The target is a VapC family toxin from a type II toxin-antitoxin system of Pseudonocardia, and the sequence used here may be just one domain of it. Its binding site is a mostly helical surface where hydrophobic side chains lie among charged ones, with loops at the edge.

Target sequence: MTDIEVVIDTSVLVKWLHADNETEVAEPRVIREAHREGRLTAYILDVTPYELGNMLVGSLRWAPDRVADLLDTLLVICGPPLTPAPAWRRDAATLTTEHRLSFYDASFAAAARAMGTPLISADKKLLKPDLAMTATQFVEEHGNHIRKTP

Starting sequence of the 94-residue minibinder: DEEEEKEEHLEMLAELEERLKRIEEKFKKKNLSEKVRREIAKMIKVVKRMMKSLGKSIKNGDDGDDDGMSDDDIEALLDFLDDALDVIEDKLSQ

The two are predicted to dock like this:
């Protein structure tokens, strides 16, 4: 139906699963629904399950076996994560230095750049240099197609 | 109240479990390549396991409740299971 492809980072993905003390929850969940219904394809990176697991178990203290089962289910929903090519890693290293990012944050940006897709993030370090856009910005830009308007 | 919400969540989960049973029946009858059959079987196993662990969390309440999971989080996980079932059904239709 559509060729819309996006990379989402962990800051957006966690909002698919958890709302407490999170801002901007509705728009990430619109993206999840659009992905489910084939109106867009949302990609995650190979490090994303590790980052999500660390947040859910380490920070939110969710039960370990539930988190393990959830991470396996995430792969059913999102399919195989993207694995960076050597060129992506080189770009990530440059972005790390240029924008004072963690290598992990830079890797999300590098993947999206290599694919020619937007990166959706809530992280100011990615938003400020325009390496990503917020879920709100993305949904408003693609609103008619992404929202299942009655 | 909390008991009413717990019962609603368990009812929603039971509905998803019944949906999975229907998916399993279709899966048994469908003529699929061996690769696709193995792939779907893995997806079904994964989803079943998550249903079991979420059900335990809902029923026990106090066992895993203080692990940071709110009622809204439970509902998001039920929606997550529904999404996974959609993916499995779509794959069965291919």
């Amino acid at each position: 139906m559509t060729d819309i492809e996006v990379v989402i980072d962990t800051s957006v993905l966690v909002k698919w699963l958890h709302a407490d003390n999170e801002t901007e929850v509705a728009e990430p969940r619109v993206i999840r629904e659009a992905h489910r219904e084939g109106r867009l394809t949302a990609y995650i990176l190979d490090v994303t399950p590790y980052e999500l697991g660390n947040m859910l178990v380490g920070s939110l203290r969710w039960a370990p076996d539930r988190v393990a089962d959830l991470l396996d289910t995430l792969l059913v929903i999102c399919g195989p994560p993207l694995t960076p090519a050597p060129a992506w890693r080189r770009d990530a290293a440059t972005l790390t230095t240029e924008h004072r990012l963690s290598f992990y944050d830079a890797s999300f940006a590098a993947a999206a750049r290599a694919m020619g897709t937007p990166l959706i993030s809530a992280d100011k370090k990615l938003l400020k240099p325009d390496l990503a856009m917020t879920a709100t910005q993305f949904v408003e830009e693609h609103g008619n197609h992404i929202r299942k308007t009655p | 109240d909390e008991e009413e919400e717990k019962e609603e969540h368990l009812e929603m989960l039971a509905e998803l479990e019944e949906r999975l049973k229907r998916i399993e029946e279709k899966f048994k009858k469908k003529n699929l390549s061996e690769k696709v059959r193995r792939e779907i079987a893995k997806m079904i196993k994964v989803v079943k396991r998550m249903m079991k662990s979420l059900g335990k969390s809902i029923k026990n309440g106090d066992d895993g409740d203080d692990d940071g999971m709110s009622d809204d989080d439970i509902e998001a996980l039920l929606d997550f299971l529904d999404d996974a079932l959609d993916v499995i059904e779509d794959k069965l239709s291919q």

None of these binders has been made or tested; all structures and binding effects are predictions.

The binder meets the target with its second helix, its third helix and the loop between them. Every mutation is in the binder, and each step is compared with the parent sequence, the best design up to that point. Mutations are carried forward only when they improve on it.

Q: Are V46T and S53H together predicted to be beneficial, detrimental or neutral?

A: Strongly detrimental, so both are dropped. In helix 2, Val46 rests against the target's Asp72, Thr73 and Val76, whereas the more polar threonine loses Val76. His53 keeps serine's hydrogen bond to target Asp69 and reaches target Asp65, but the binder's Met50 leaves target Thr73. Poorer hydrophobic packing may be the cost.

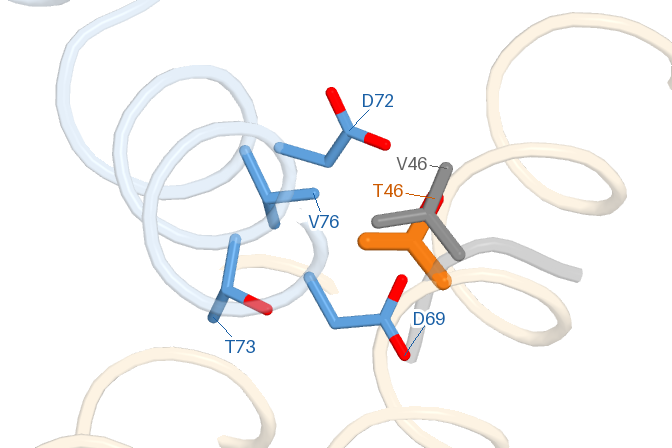
V46T beside target Asp69, Asp72, Thr73 and Val76, with the old side chain in gray, the new one in orange and the target's residues in blue. Dashes in these pictures mark polar contacts in a single prediction; the discussion ignores those that don't recur across predictions.

Q: What do G68K, L77S and V87T do to predicted affinity for the target?

A: They raise it greatly, and this becomes the parent sequence. In the loop, Lys68 gives up glycine's backbone hydrogen bond to target Trp62. In helix 3, Leu77 lies against target Trp62 and Leu70, while its serine replacement only grazes Leu70; Thr87 keeps valine's contact with target Val76.

These changes alone do not explain a gain. However, the binder's Asp62 now bonds to the backbone of target Ala63 and takes over from binder Asp67 in a salt bridge with target Arg66. The loop may be better seated, though no single mutation can be credited.

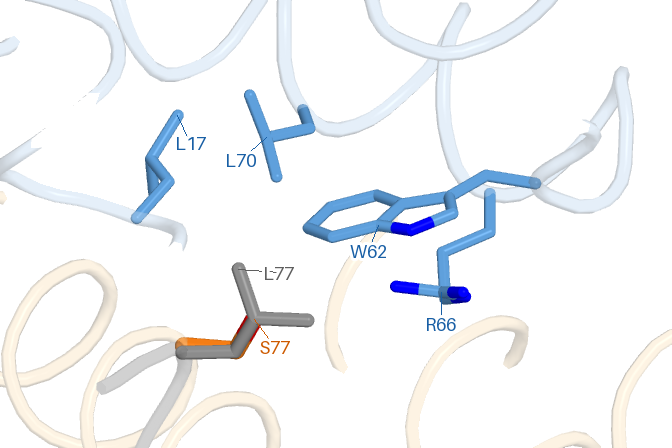
L77S with target Leu17, Trp62, Arg66 and Leu70.

Q: Is the S57D, A76I, F80L variant expected to gain or lose affinity?

A: It loses a great deal in the model. In helix 3, Phe80 sits among the target's Leu17, Leu70, Thr73, Leu74 and Ile77, and the smaller leucine reaches only Leu70 and Ile77. Ile76 adds target His18 to alanine's contact with Leu17. In helix 2, Asp57 turns a hydrogen bond with target Arg66 into a salt bridge, but the binder's Asp62 loses its hold there. An underfilled hydrophobic patch and a displaced loop are both plausible causes.

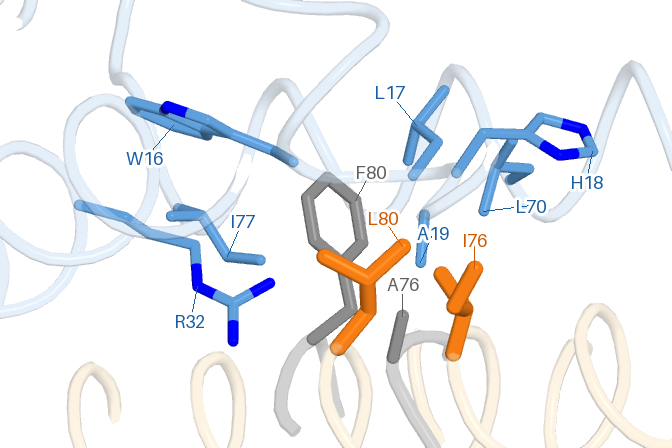
F80L and A76I near target Leu17, His18, Leu70 and Ile77.

Q: Which label suits the predicted effect of M69I with F80N: beneficial, detrimental or neutral?

A: Detrimental, by a wide margin. In the parent sequence, Met69 of the loop leans on target Arg66 and Phe80 covers the hydrophobic patch. The variant cannot be placed reliably, so its contacts are unknown. A small polar amide is probably a poor substitute for a ring among leucines.

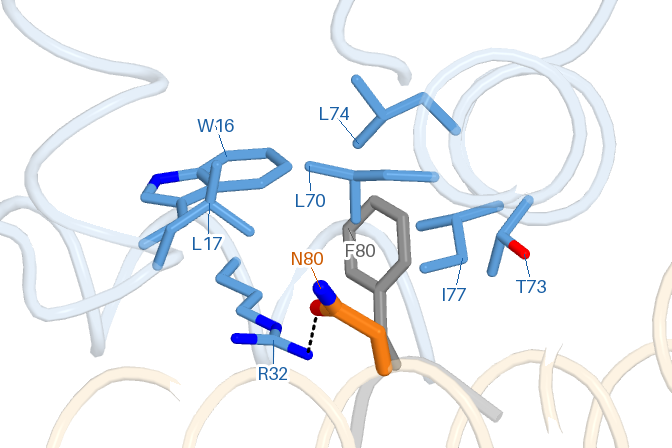
F80N with target Leu17, Leu70, Thr73, Leu74 and Ile77.

Q: How do D63E, D79T and F80A change the computed affinity?

A: They lower it sharply. Ala80 only brushes the patch that phenylalanine fills, and Thr79, also in helix 3, cannot keep aspartate's salt bridge with target Arg32. In the loop, Glu63 loses a faint contact with target Ala63, and neighbouring Asp62 lets go too. Hydrophobic burial and charge pairing both suffer, and either could account for the drop.

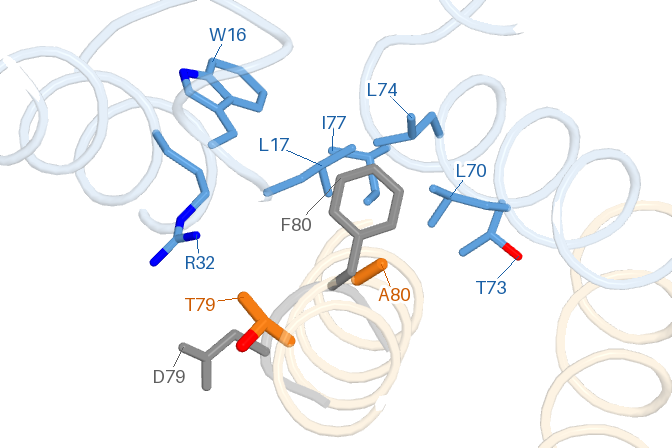
F80A and D79T near target Leu17, Arg32, Leu70 and Ile77.

Q: Does the model have the A84G, T87D variant gaining or losing affinity?

A: Losing heavily, with no dependable arrangement of the complex. In the parent sequence, these helix 3 positions touch target Ile77 and Val76 respectively. Glycine removes a methyl group and tends to loosen helices, while aspartate brings charge to a nonpolar contact, so both are suspects.

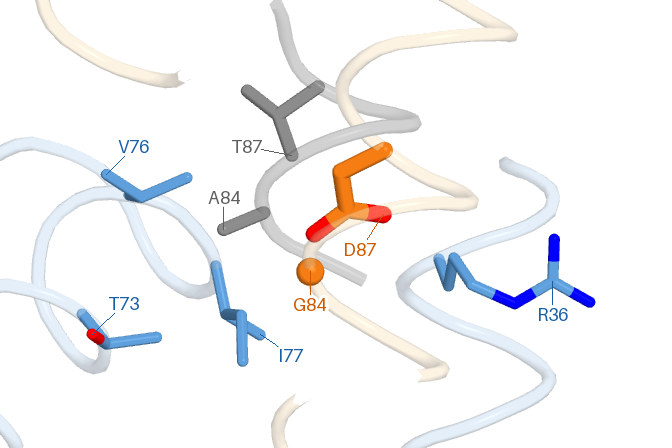
T87D and A84G with target Arg36, Thr73, Val76 and Ile77.

Q: Is the predicted effect of M43D and M50L beneficial, detrimental or neutral?

A: Beneficial, and both helix 2 mutations join the parent sequence. Asp43 still touches target Val76, and Leu50 meets target Asp69, Leu70 and Thr73 just as methionine does. Nearby, the binder's Arg49 gains a salt bridge with target Asp69, though binder Val46 slips off target Val76. Leucine may offer similar packing with less flexibility, but the contacts do not single out a cause.

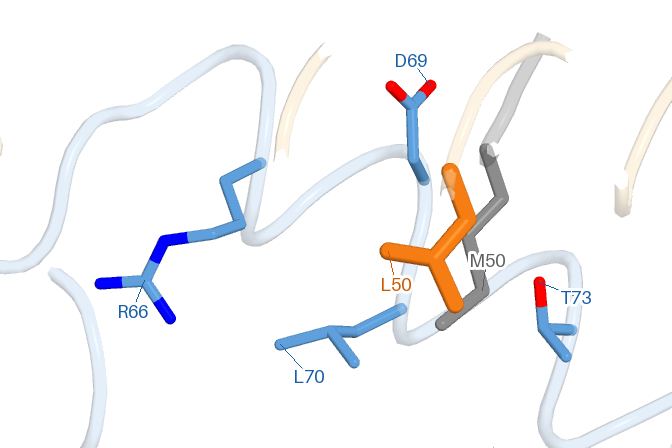
M50L with target Arg66, Asp69, Leu70 and Thr73.

Q: What do S57V, D72K and D86N do to modelled affinity?

A: They lower it. Val57 stays against target Arg66 but lacks serine's hydrogen-bonding hydroxyl. In helix 3, Lys72 removes a like-charge pairing with target Asp20, while Asn86 touches target Arg36 without aspartate's salt bridge. The lost polar bonds seem to outweigh any relief from repulsion.

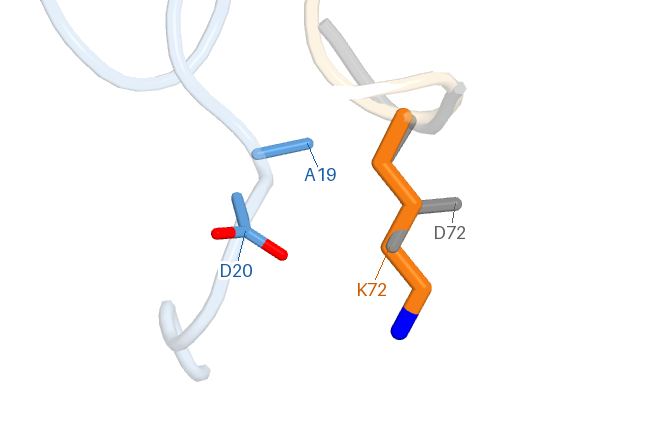
D72K beside target Ala19 and Asp20.

Q: With S57N and F80H, is affinity predicted to be gained or lost?

A: Much is lost, and the binder's position becomes uncertain. Ser57's bond to target Arg66 and Phe80's hydrophobic contacts are both at stake. Histidine is aromatic, but it is smaller and more polar than phenylalanine, which likely suits the target's leucines poorly.

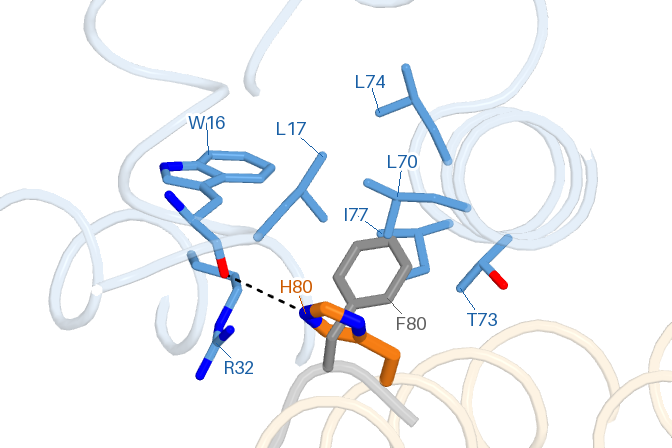
F80H with target Leu17, Leu70, Thr73, Leu74 and Ile77.

Q: Would the model label D72F, A76I and D86Y beneficial, detrimental or neutral?

A: Very detrimental. The binder shifts on the target as these helix 3 side chains grow. Position 72 moves from target Ala19 to His18 and Leu60, position 76 moves from target Leu17 to Leu70, and Tyr86 touches target Arg36 with no salt bridge. The binder's Leu50 loses target Leu70, and its Ser53 no longer bonds to target Asp69. Added bulk on one helix appears to unseat the other.

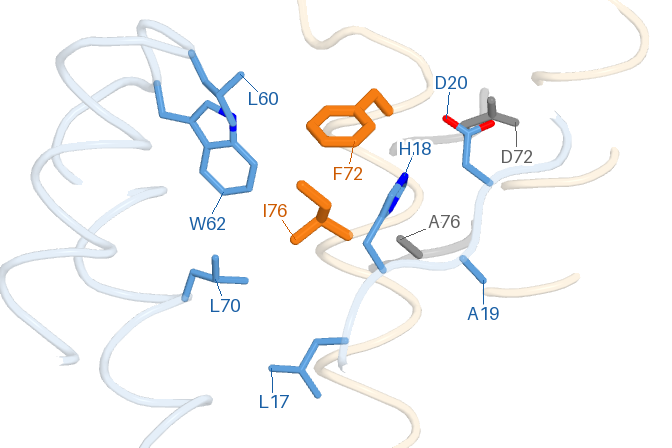
A76I and D72F near target Leu17, His18, Ala19, Leu60 and Leu70.

Q: What happens to predicted affinity with A76L and D83S?

A: It falls steeply, and again the binder moves. Leu76 meets target His18 and Trp62 instead of alanine's partner, Leu17. Further along helix 3, Ser83 trades salt bridges with target Arg32 and Arg36 for a hydrogen bond to Arg32. Either crowding or lost charge could be responsible.

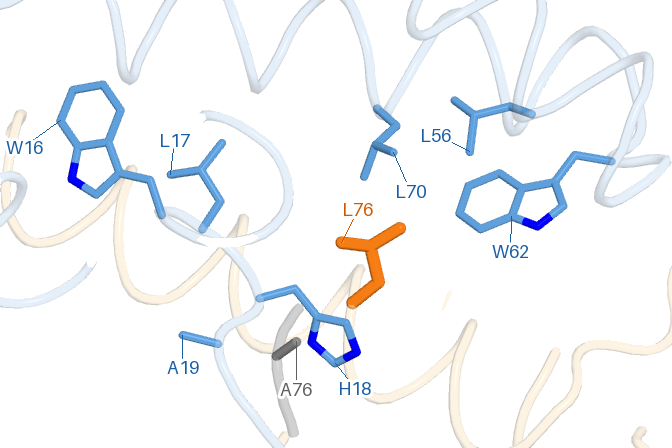
A76L with target Leu17, His18, Trp62 and Leu70.

Q: Should we expect the A76F, F80T variant to gain or lose affinity?

A: The prediction is a large loss. Phe76 spreads from target Leu17 to His18 and Trp62, but Thr80 keeps only target Leu70 and Thr73 from the old ring's contacts. An aromatic group one helical turn away apparently cannot stand in for the one at position 80.

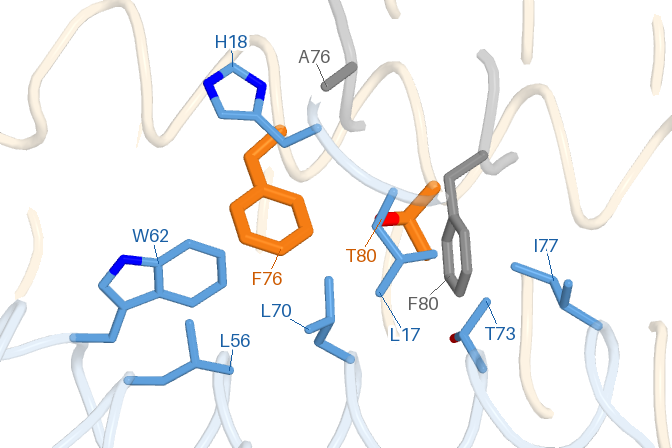
F80T and A76F near target Leu17, His18, Trp62, Leu70 and Thr73.

Q: Are R49H and D83S computed to be beneficial, detrimental or neutral?

A: About neutral, so the parent sequence stays. His49 in helix 2 gives up arginine's salt bridges with target Asp69 and Asp72. Ser83 replaces its predecessor's salt bridges with hydrogen bonds to target Arg32 and Glu33, while the binder's Asp90 picks up target Arg36. These charge pairs seem replaceable. Since D83S is tolerated here, Leu76 looks the likelier source of trouble in the A76L, D83S variant.

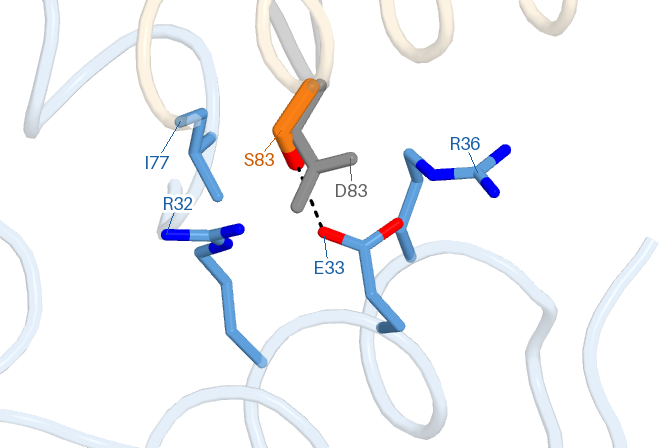
D83S with target Arg32, Glu33, Arg36 and Ile77.

Q: What do S57I and D73L do to expected affinity?

A: They reduce it greatly. Near the start of helix 3, Asp73 hydrogen-bonds to target His18 and to the backbone of target Ala19 and Asp20. Leucine can make none of those bonds and lies against target Trp62 and Arg66 instead. Ile57 touches target Arg66 but cannot bond as serine does. Nonpolar contact seems a poor exchange for these well-placed polar groups.

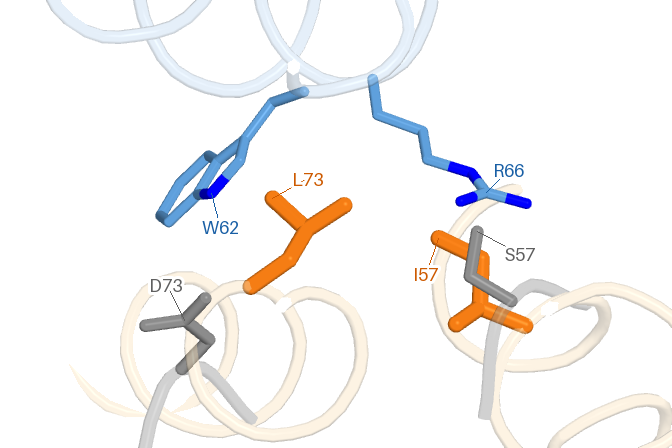
D73L and S57I with target Trp62 and Arg66, the old binder laid onto the new pose.

Q: Does the L50R, D73A variant gain or lose predicted affinity?

A: It loses a lot, and no trustworthy binding mode emerges. Arginine puts a long, charged side chain where Leu50 meets target Leu70 and Thr73, and alanine removes Asp73's means of bonding to the target's His18 loop. Either could undermine the interface.

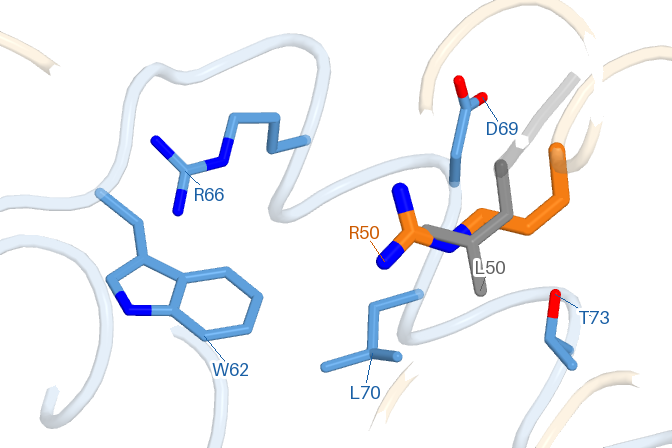
L50R with target Trp62, Arg66, Asp69, Leu70 and Thr73.

Q: How are V46T, S57V and I88T labelled by the prediction: beneficial, detrimental or neutral?

A: Markedly detrimental. Thr46 keeps target Asp72 and Thr73 and even adds Val76, so losing that contact cannot be a general explanation for V46T. Thr88 in helix 3 skims target Val76 as isoleucine does, and Val57 lacks the hydrogen bond to target Arg66. The contacts explain little of so large a drop; polar threonines may disturb the binder's own packing.

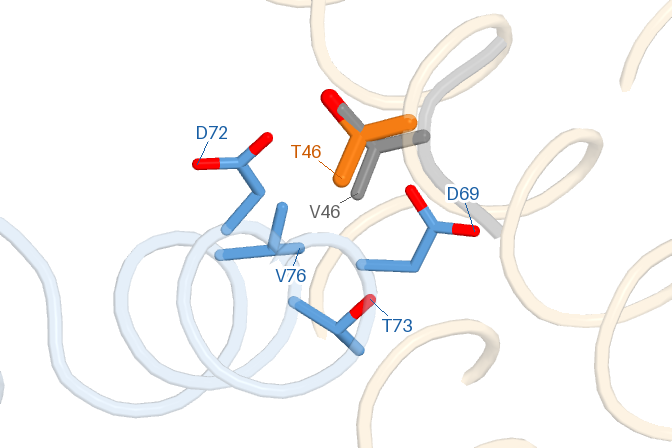
V46T with target Asp69, Asp72, Thr73 and Val76.

Q: What effect do F80H and K91S have on modelled affinity?

A: They lower it severely, leaving the complex poorly defined. Lys91, late in helix 3, hardly reaches target Val76, whereas Phe80 is central to the hydrophobic patch. Histidine has now given this result with different accompanying mutations, which points to position 80.

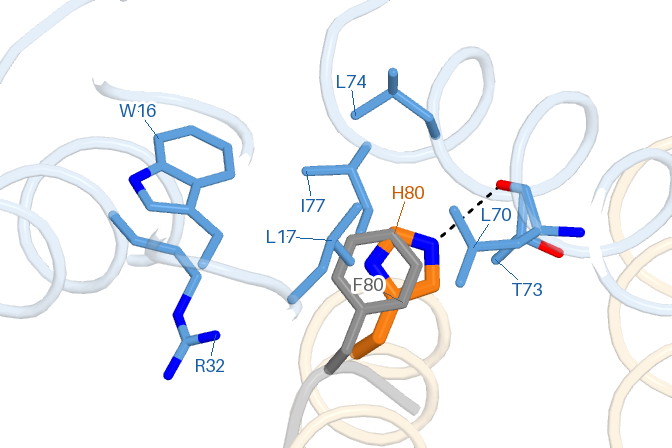
F80H near target Trp16, Leu17, Leu70, Leu74 and Ile77.

Q: Is the S77G, F80W variant predicted to gain or lose affinity?

A: It loses affinity, though less than the other variants at position 80. Trp80 keeps all of phenylalanine's partners, adds target Trp16 and hydrogen-bonds to the backbone of target Leu70. Gly77 gives up serine's faint contacts with target Leu17, Arg66 and Leu70. The contacts do not explain the loss; glycine may weaken helix 3, or the larger ring may fit with strain.

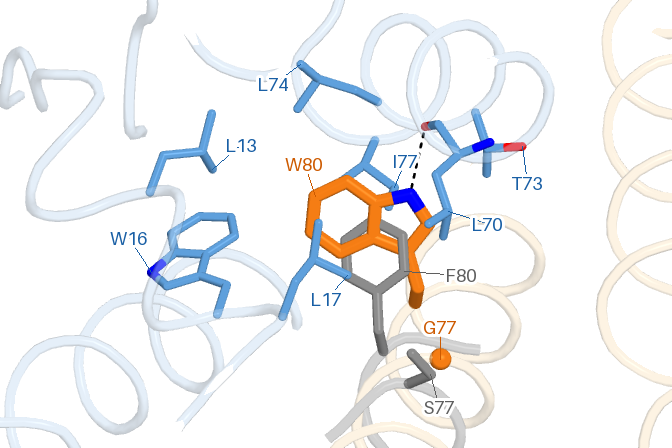
F80W and S77G with target Trp16, Leu17, Leu70, Leu74 and Ile77.

The best design overall carries G68K, L77S, V87T, M43D and M50L. Its interface is modelled with confidence, and it is predicted to bind far better than the starting design.

Final sequence: DEEEEKEEHLEMLAELEERLKRIEEKFKKKNLSEKVRREIAKDIKVVKRLMKSLGKSIKNGDDGDDDKMSDDDIEASLDFLDDALDTIEDKLSQ

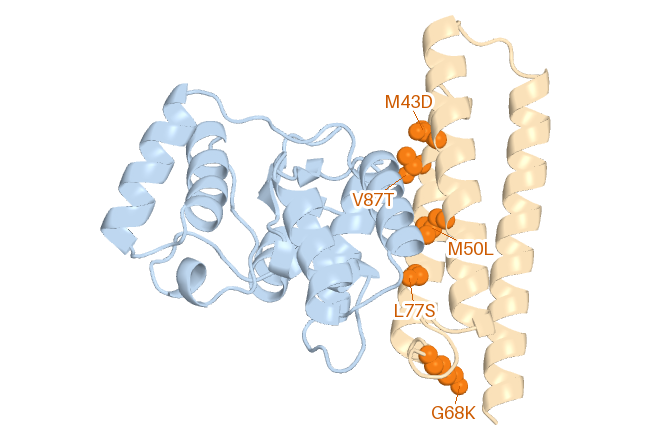
The whole final complex, with the target in pale blue, the binder in pale orange and the side chains that differ from the start as orange spheres.

What this target wants must be inferred from mutations made in groups. The predictions favor a large, nonpolar aromatic at binder position 80, with phenylalanine faring best against target Leu17, Leu70, Thr73, Leu74 and Ile77. Around it they favor small alanines at binder positions 76 and 84, and nonpolar Val46 and Leu50 on helix 2.

At the edges, the favored designs keep the binder's Asp73 bonded to the target's His18 loop, its Ser57 and Asp62 on target Arg66, and its Ser53 on target Asp69. Aspartates at binder positions 79, 83 and 86 complement target Arg32 and Arg36, although Asp83, like Arg49, appears negotiable. The predictions argue against small or polar residues at position 80, bulk at 76, charge at 50, glycine within helix 3, and nonpolar replacements at 57 and 73.